Engineer: The target is a HypC/HybG/HupF family hydrogenase formation chaperone from Gemmatimonadales: MTAPRCGDTADGQCALCRDEAVAARVVTIDSGGGTAEVVIEGQVAIIALDLVEAVGTGDTVLVHQGFAIQRVERS

The starting design is an 84-residue minibinder: SPLVDRAIRFSEELLKLDFPEPTRIIIRKMREKFRRLAGRRLSEEEIRELERKIRRFKAMVRNLERKYPEHRDRLRRLMRRYLG

The predicted pose of the binder on its target:
């Protein structure tokens, strides 16, 4: 049985305490294709695409430590 | 290439540390990228790509030094030994 997280009663500040990958929407891919601008938690960030394949604008990726680690497939 | 071999060894040493799973995923994926280059002659373009990947990987490791002070000295030693 998992104890309640502080996120159960707070605006998600406890979710930011976790060291987990975060979903981000790809907005722009750099002309060289090695980086992208993404929207992550309402903010624009630059991330590396070195570890994923076939990412395009409009895709959602999981991001950790400035890298996309997985493309989220549309179902 | 000796650089590829060292990058692989660096990645293997990093995986001995108890980082969170998303961080370990990055390290494993980088190791696989380096392993695909092992034993191959690399074109000039492939060398530039390798160097770019290594720069980004080193930047992530420097962030890990800040985030995990208990591993800072070991991370610095590994970086110096394998990646300069």
């Amino acid at each position: 049985m998992t104890a309640p997280r502080c996120g159960d009663t707070a605006d998600g500040q406890c979710a930011l305490c976790r060291d987990e990958a975060v979903a981000a929407r790809v907005v722009t891919i750099d002309s060289g294709g090695g980086t992208a601008e993404v929207v992550i938690e309402g903010q624009v960030a630059i991330i590396a695409l070195d570890l994923v394949e076939a990412v395009g604008t409009g895709d959602t990726v999981l991001v950790h430590q400035g890298f996309a680690i997985q493309r989220v497939e549309r179902s | 290439s000796p650089l590829v071999d060292r990058a692989i060894r660096f990645s293997e040493e990093l995986l001995k540390l108890d980082f969170p799973e998303p961080t370990r995923i990055i390290i494993r994926k980088m190791r696989e990228k380096f392993r695909r280059l092992a034993g191959r002659r690399l074109s000039e373009e492939e060398i530039r790509e390798l160097e770019r990947k290594i720069r980004r990987f080193k930047a992530m490791v420097r962030n890990l030094e800040r985030k995990y002070p208990e591993h800072r000295d070991r991370l610095r030693r590994l970086m110096r030994r394998y990646l300069g």

Where do they meet?

Analyst: Binder helices 2 and 3 cover a hydrophobic patch formed by target L51, F67 and I69, beside H64 and Q65. The target's acidic D19 and D50 pair with binder K67 and R56, respectively. Nothing here is measured in a lab: the structures are computed, and each effect is judged from the predicted interface.

Engineer: Binder K67 has that salt bridge to target D19. What does K67R do?

Analyst: Predicted affinity is essentially unchanged, so the starting design remains the running best. Arginine keeps the bridge, touches target C17 and hydrogen-bonds to its backbone. Either positive side chain seems to serve.

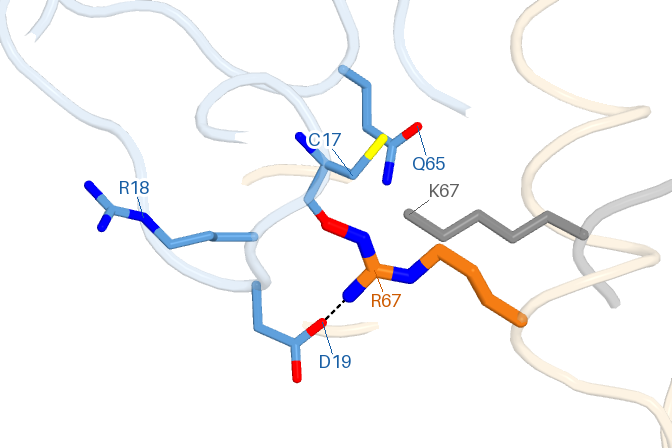
K67R, with the old side chain gray, the new one orange, and target C17, R18, D19 and Q65 blue. Each close-up shows one of several predicted models, with close polar atoms joined by dashes; a bond that most other predictions lack is treated as absent in the text.

Engineer: What about K29F/M60W/K67N? Binder K29 rests on target L51, M60 lies against target Q65 and F67, and K67 pairs with target D19.

Analyst: The predicted effect is strongly negative. The variant cannot be placed reliably on the target. Tryptophan's bulk or the lost charge at 67 could be responsible, but no change is isolated.

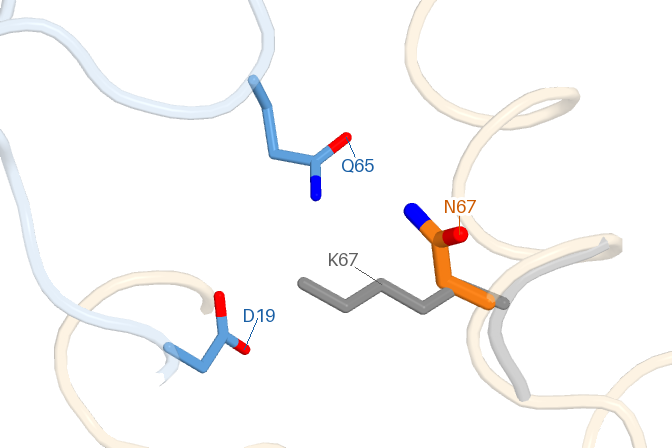
K67N near target D19 and Q65, with the variant laid onto the earlier design's pose.

Engineer: Binder N63 only grazes target Q65. How does N63D fare?

Analyst: The predicted effect is neutral, and N63 stays. Aspartate is just as peripheral, which may explain why its charge matters little.

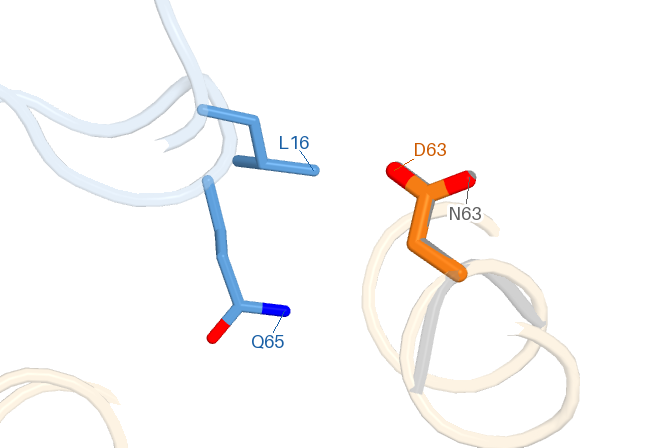
N63D near target L16 and Q65, with the old binder laid onto the new pose.

Engineer: And M30Y, where the methionine leans on target L51?

Analyst: It is expected to reduce affinity. Tyrosine reaches target F67 as well as L51, while binder M60 loses touch with target Q65. The rigid ring may disturb neighboring packing.

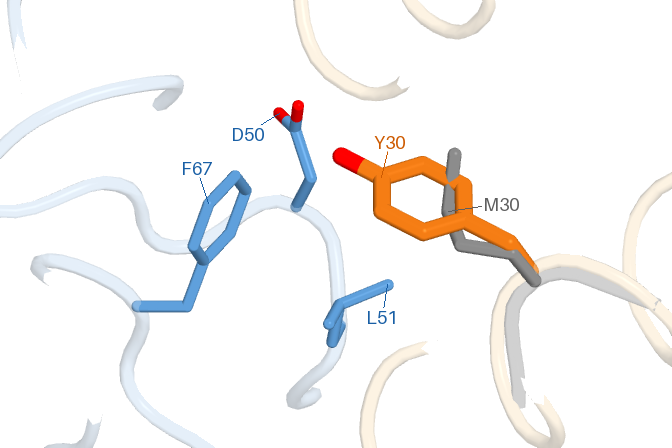
M30Y near target D50, L51 and F67, with the old binder laid onto the new pose.

Engineer: Next is I26V/E49K/A59R. Binder I26 touches target L51, H64, Q65, F67 and I69, while the other two have no lasting contact.

Analyst: Predicted affinity increases, and this becomes the running best. Valine covers just target H64 and F67, and binder K49 stays off the interface. Binder R59 forms a salt bridge with target D8, though it also approaches the positive R5. The bridge or an easier central fit may help, but the credit cannot be divided.

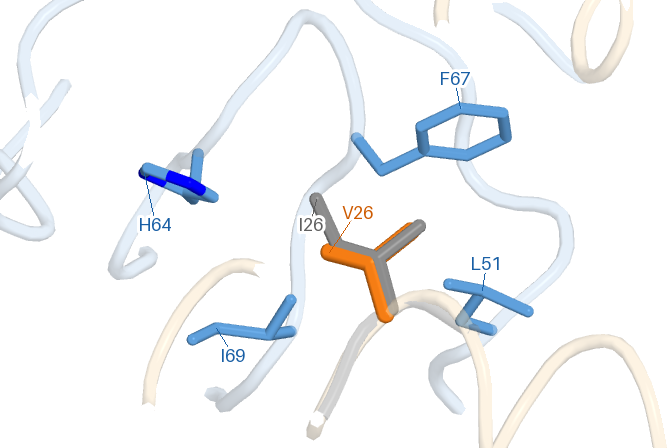
I26V among target L51, H64, F67 and I69, with the old binder laid onto the new pose.

Engineer: Binder M60 lies against target Q65 and F67. What happens with M60I?

Analyst: It is predicted to diminish binding sharply. Isoleucine touches the same residues, but contacts shift elsewhere: binder V26 loses target F67, and binder K33 trades its salt bridge to target E53 for a backbone bond to D50. Branching close to the backbone may change how the helices sit.

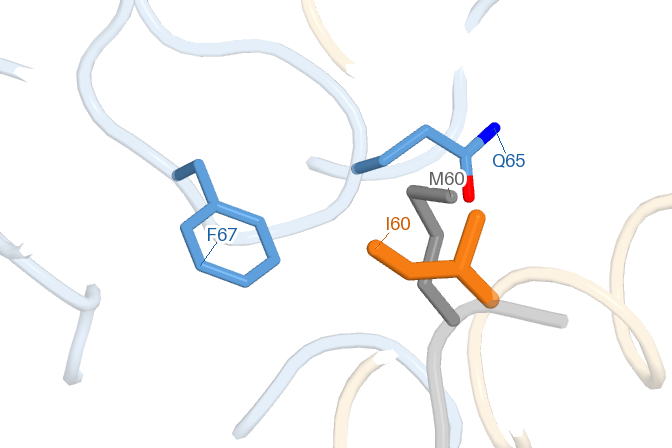
M60I beside target Q65 and F67.

Engineer: Consider K33E/L64A/Y68H. Binder K33 touches target L51 and pairs with E53. Binder L64 brushes target Q65, and Y68 hydrogen-bonds to target D19.

Analyst: Predicted affinity decreases greatly. The salt bridge and hydrogen bond disappear, and the new residues make marginal contact at most. Glutamate near target D50 and E53 is plausibly repelled, though the other changes may contribute.

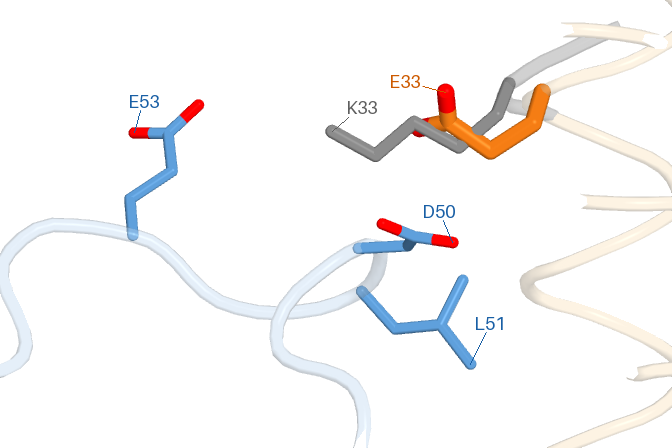
K33E near target D50, L51 and E53.

Engineer: What of V26M/K33N/M60S? On the target, the valine touches H64 and F67, the lysine L51 and E53, and the methionine Q65 and F67.

Analyst: Expected affinity holds level, so the running best stands. Binder M26 spreads onto target Q65 and I69 too, while N33 and S60 hydrogen-bond to the backbones of target D50 and Q65, respectively. These gains may offset the lost contacts, so methionine at 60 is replaceable in this combination.

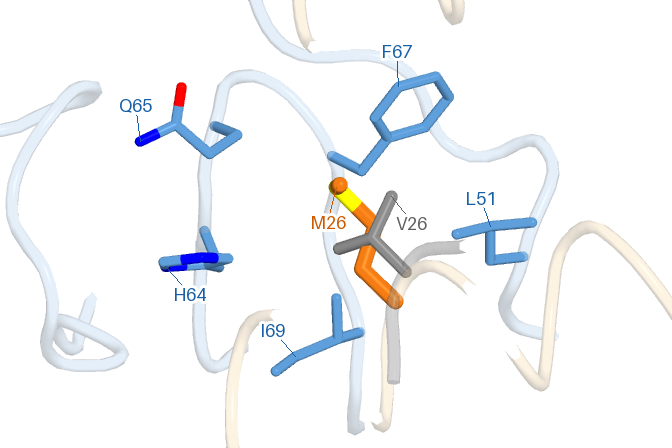
V26M among target L51, H64, Q65, F67 and I69.

Engineer: How about P22A/I25M/K67I? The proline sits against target E20 and H64, the isoleucine against target I69, and the lysine bonds to target D19 and the C17 backbone.

Analyst: The predicted effect is negative. Binder A22 retains target H64 and M25 retains target I69, but I67 only skims target C17 and Q65. The lost salt bridge is a reasonable suspect, though it is not isolated.

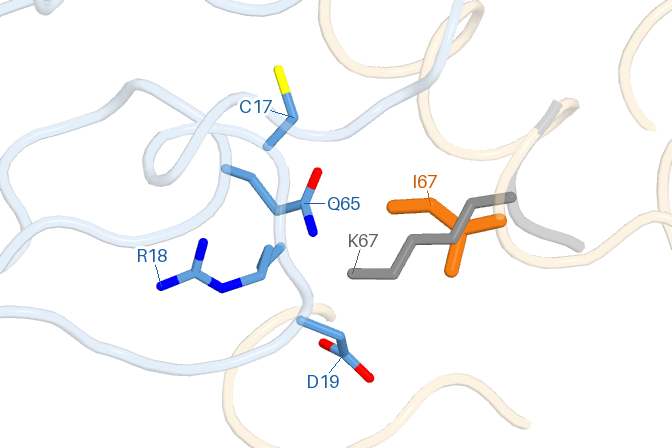
K67I near target C17, R18, D19 and Q65.

Engineer: And P22T/M30Y/R56T? The proline meets target E20 and H64, and the methionine target L51 and F67. The arginine pairs with target D50, touches F67 and bonds to the G33 backbone.

Analyst: This is expected to reduce affinity severely, and no dependable arrangement of the complex emerges. M30Y is unfavorable alone in the starting design, and removing the arginine probably adds to the cost.

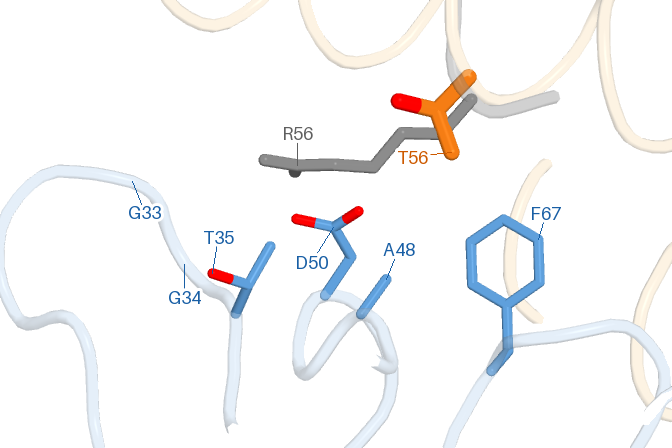
R56T near target G33, G34, T35, A48, D50 and F67, with the variant laid onto the earlier design's pose.

Engineer: What does P22A do alone, at that spot against target E20 and H64?

Analyst: It is predicted to boost binding and joins the running best. Alanine keeps the same partners, and binder R52 now touches target G33. The contacts hardly explain the gain, but it suggests that I25M, K67I or both account for the earlier loss with P22A/I25M/K67I.

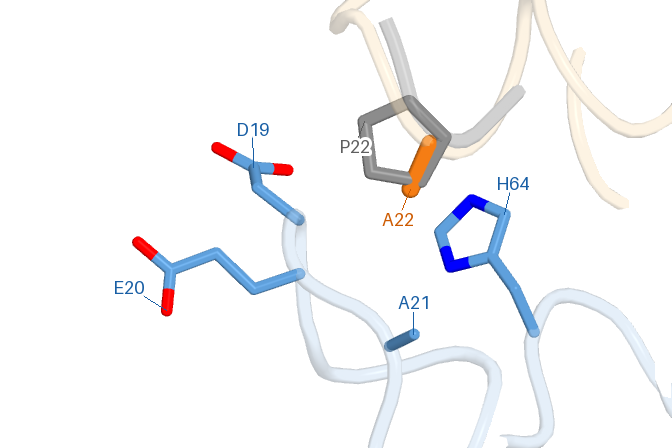
P22A beside target D19, E20, A21 and H64.

Engineer: Binder K53 rests against target D50. What about K53L?

Analyst: The predicted effect is positive, and the change is carried forward. Leucine still touches target D50, which gains a salt bridge from binder R52 and a backbone hydrogen bond from binder K33. Binder K29 also bonds to the target I69 backbone. The lysine has no salt bridge to give up, and leucine may let its positive neighbors settle around the acid.

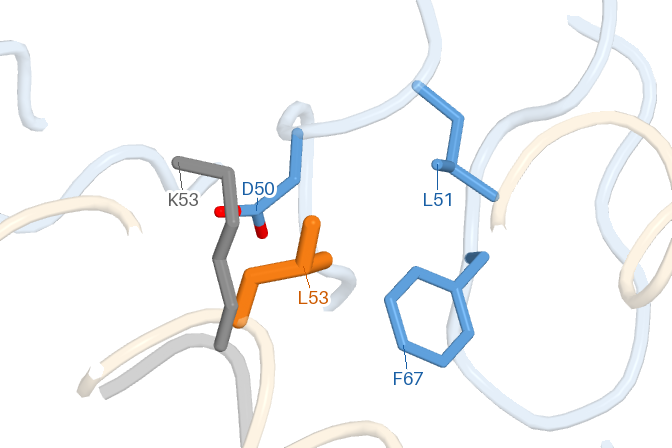
K53L near target D50, L51 and F67.

Engineer: Binder F57 makes glancing contact with target F67. Does F57L matter?

Analyst: Predicted binding is about the same, so F57 stays. Leucine is equally marginal, suggesting that the interface does not depend on this ring.

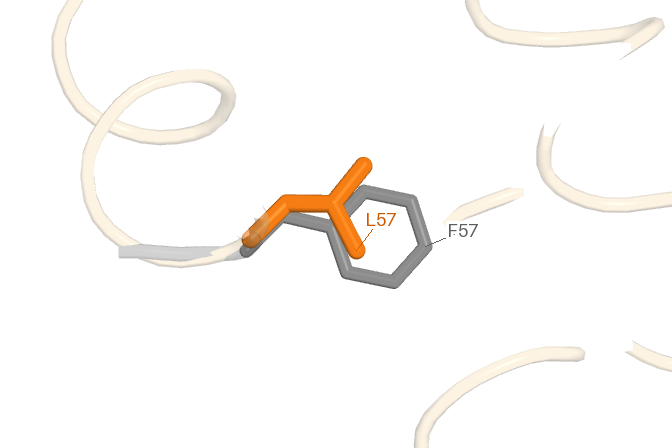
F57L, with no target residue close enough to be drawn.

Engineer: Take A7M/K29L/E51R. Of these, only K29 steadily engages the target, touching its L51 and I69 and bonding to the I69 backbone.

Analyst: The predicted effect is neutral, and none is kept. Leucine preserves the packing without the hydrogen bond, while binder M7 and R51 stay clear of the target. Nonpolar contact may be what counts at 29.

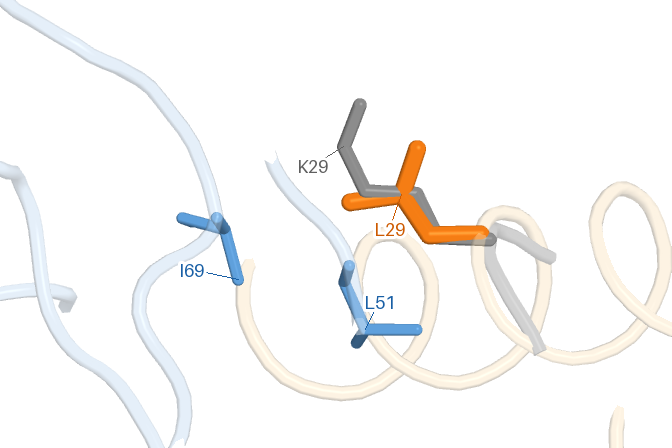
K29L beside target L51 and I69.

Engineer: What about K33D/L53H/R56Y? All three old residues contact target D50, the arginine through a salt bridge. The lysine also touches target L51, and the arginine reaches target A48, F67 and the G33 and G34 backbones.

Analyst: Predicted affinity decreases steeply, leaving no trustworthy placement to inspect. Removing positive charges and adding a negative one beside target D50 probably undoes that network, though individual contributions are unknown.

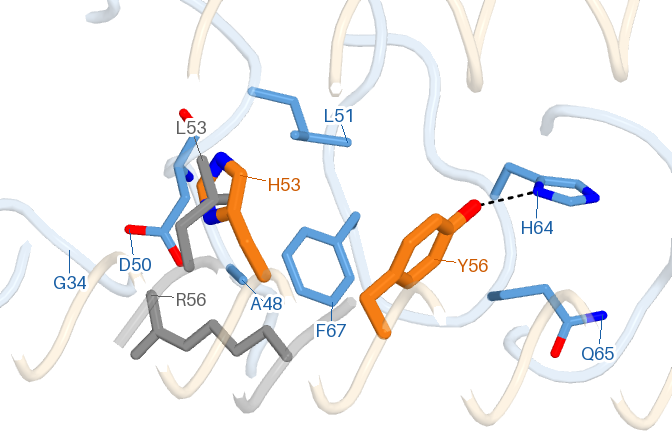
R56Y and L53H near target G34, A48, D50, L51, H64, Q65 and F67.

Engineer: And K29L/L50V/Y68H? Binder K29 engages target L51 and I69, binder L50 has no stable contact, and Y68 hydrogen-bonds to target D19.

Analyst: Expected affinity hardly moves, and the running best is unchanged. Binder L29 keeps the packing, V50 stays off the target, and H68 loses the bond, while L53 gains target L51 and F67. That bond seems dispensable here, which points toward K33E or L64A in the earlier variant containing Y68H.

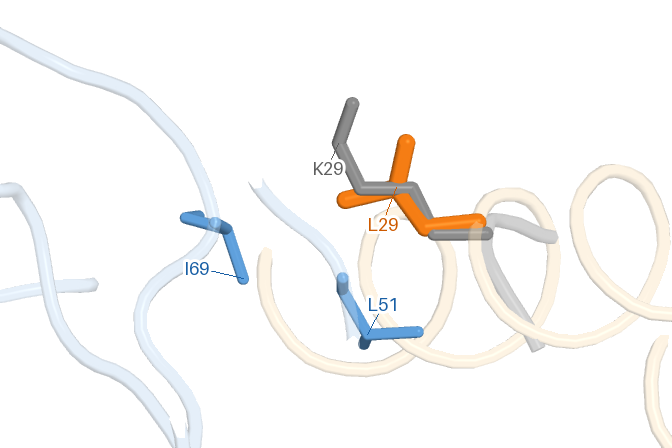
K29L with target L51 and I69.

Engineer: What does K29L do alone, given the lysine's packing on target L51 and I69 and its backbone bond?

Analyst: Predicted affinity stays level, and K29 is retained. Leucine again touches both residues, supporting the inference that a hydrocarbon chain is enough here.

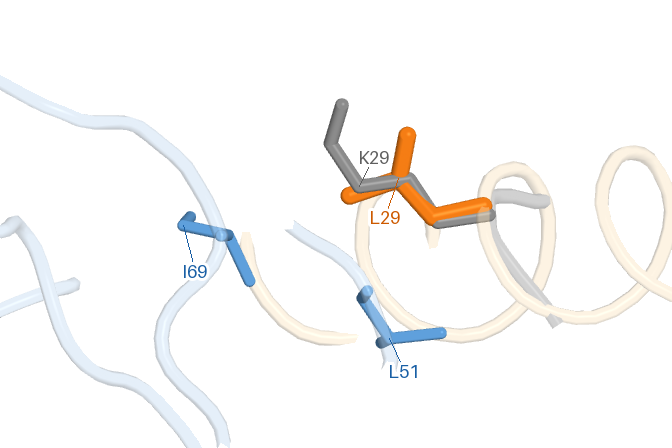
K29L next to target L51 and I69.

Engineer: Which design is best overall?

Analyst: The one carrying P22A/I26V/E49K/K53L/A59R. Its predicted binding is far better than the start's, and its interface is modelled with confidence: SPLVDRAIRFSEELLKLDFPEATRIVIRKMREKFRRLAGRRLSEEEIRKLERLIRRFKRMVRNLERKYPEHRDRLRRLMRRYLG

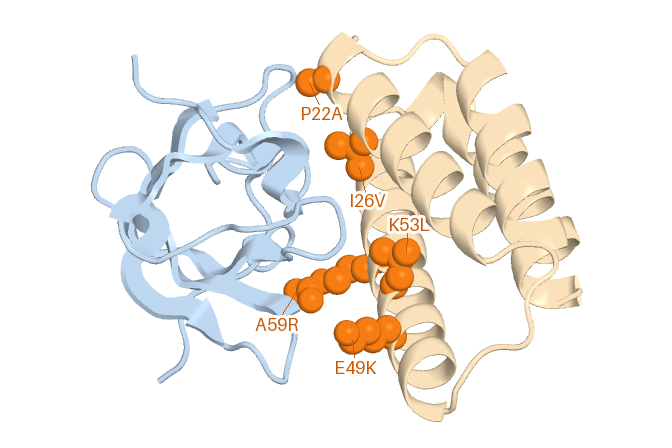
The whole final complex, with the target pale blue, the binder pale orange and side chains that differ from the start as orange spheres.

Engineer: What does this target want from a binder?

Analyst: The predictions favor nonaromatic, greasy side chains over target L51, F67 and I69, supplied by binder I25, V26, M30, M60 and either lysine or leucine at 29. By target H64, where binder T23 hydrogen-bonds, they prefer alanine to proline at 22. Around target D50 they favor binder K33, R52 and R56 with leucine at 53, and facing target D19, lysine or arginine at 67. Binder positions 57 and 63 tolerate the changes tried.

They disfavor tyrosine at 30 and isoleucine at 60. Acids at 33 and losing the positive charge at 56 or 67 also look worth avoiding, although that evidence comes only from combined changes.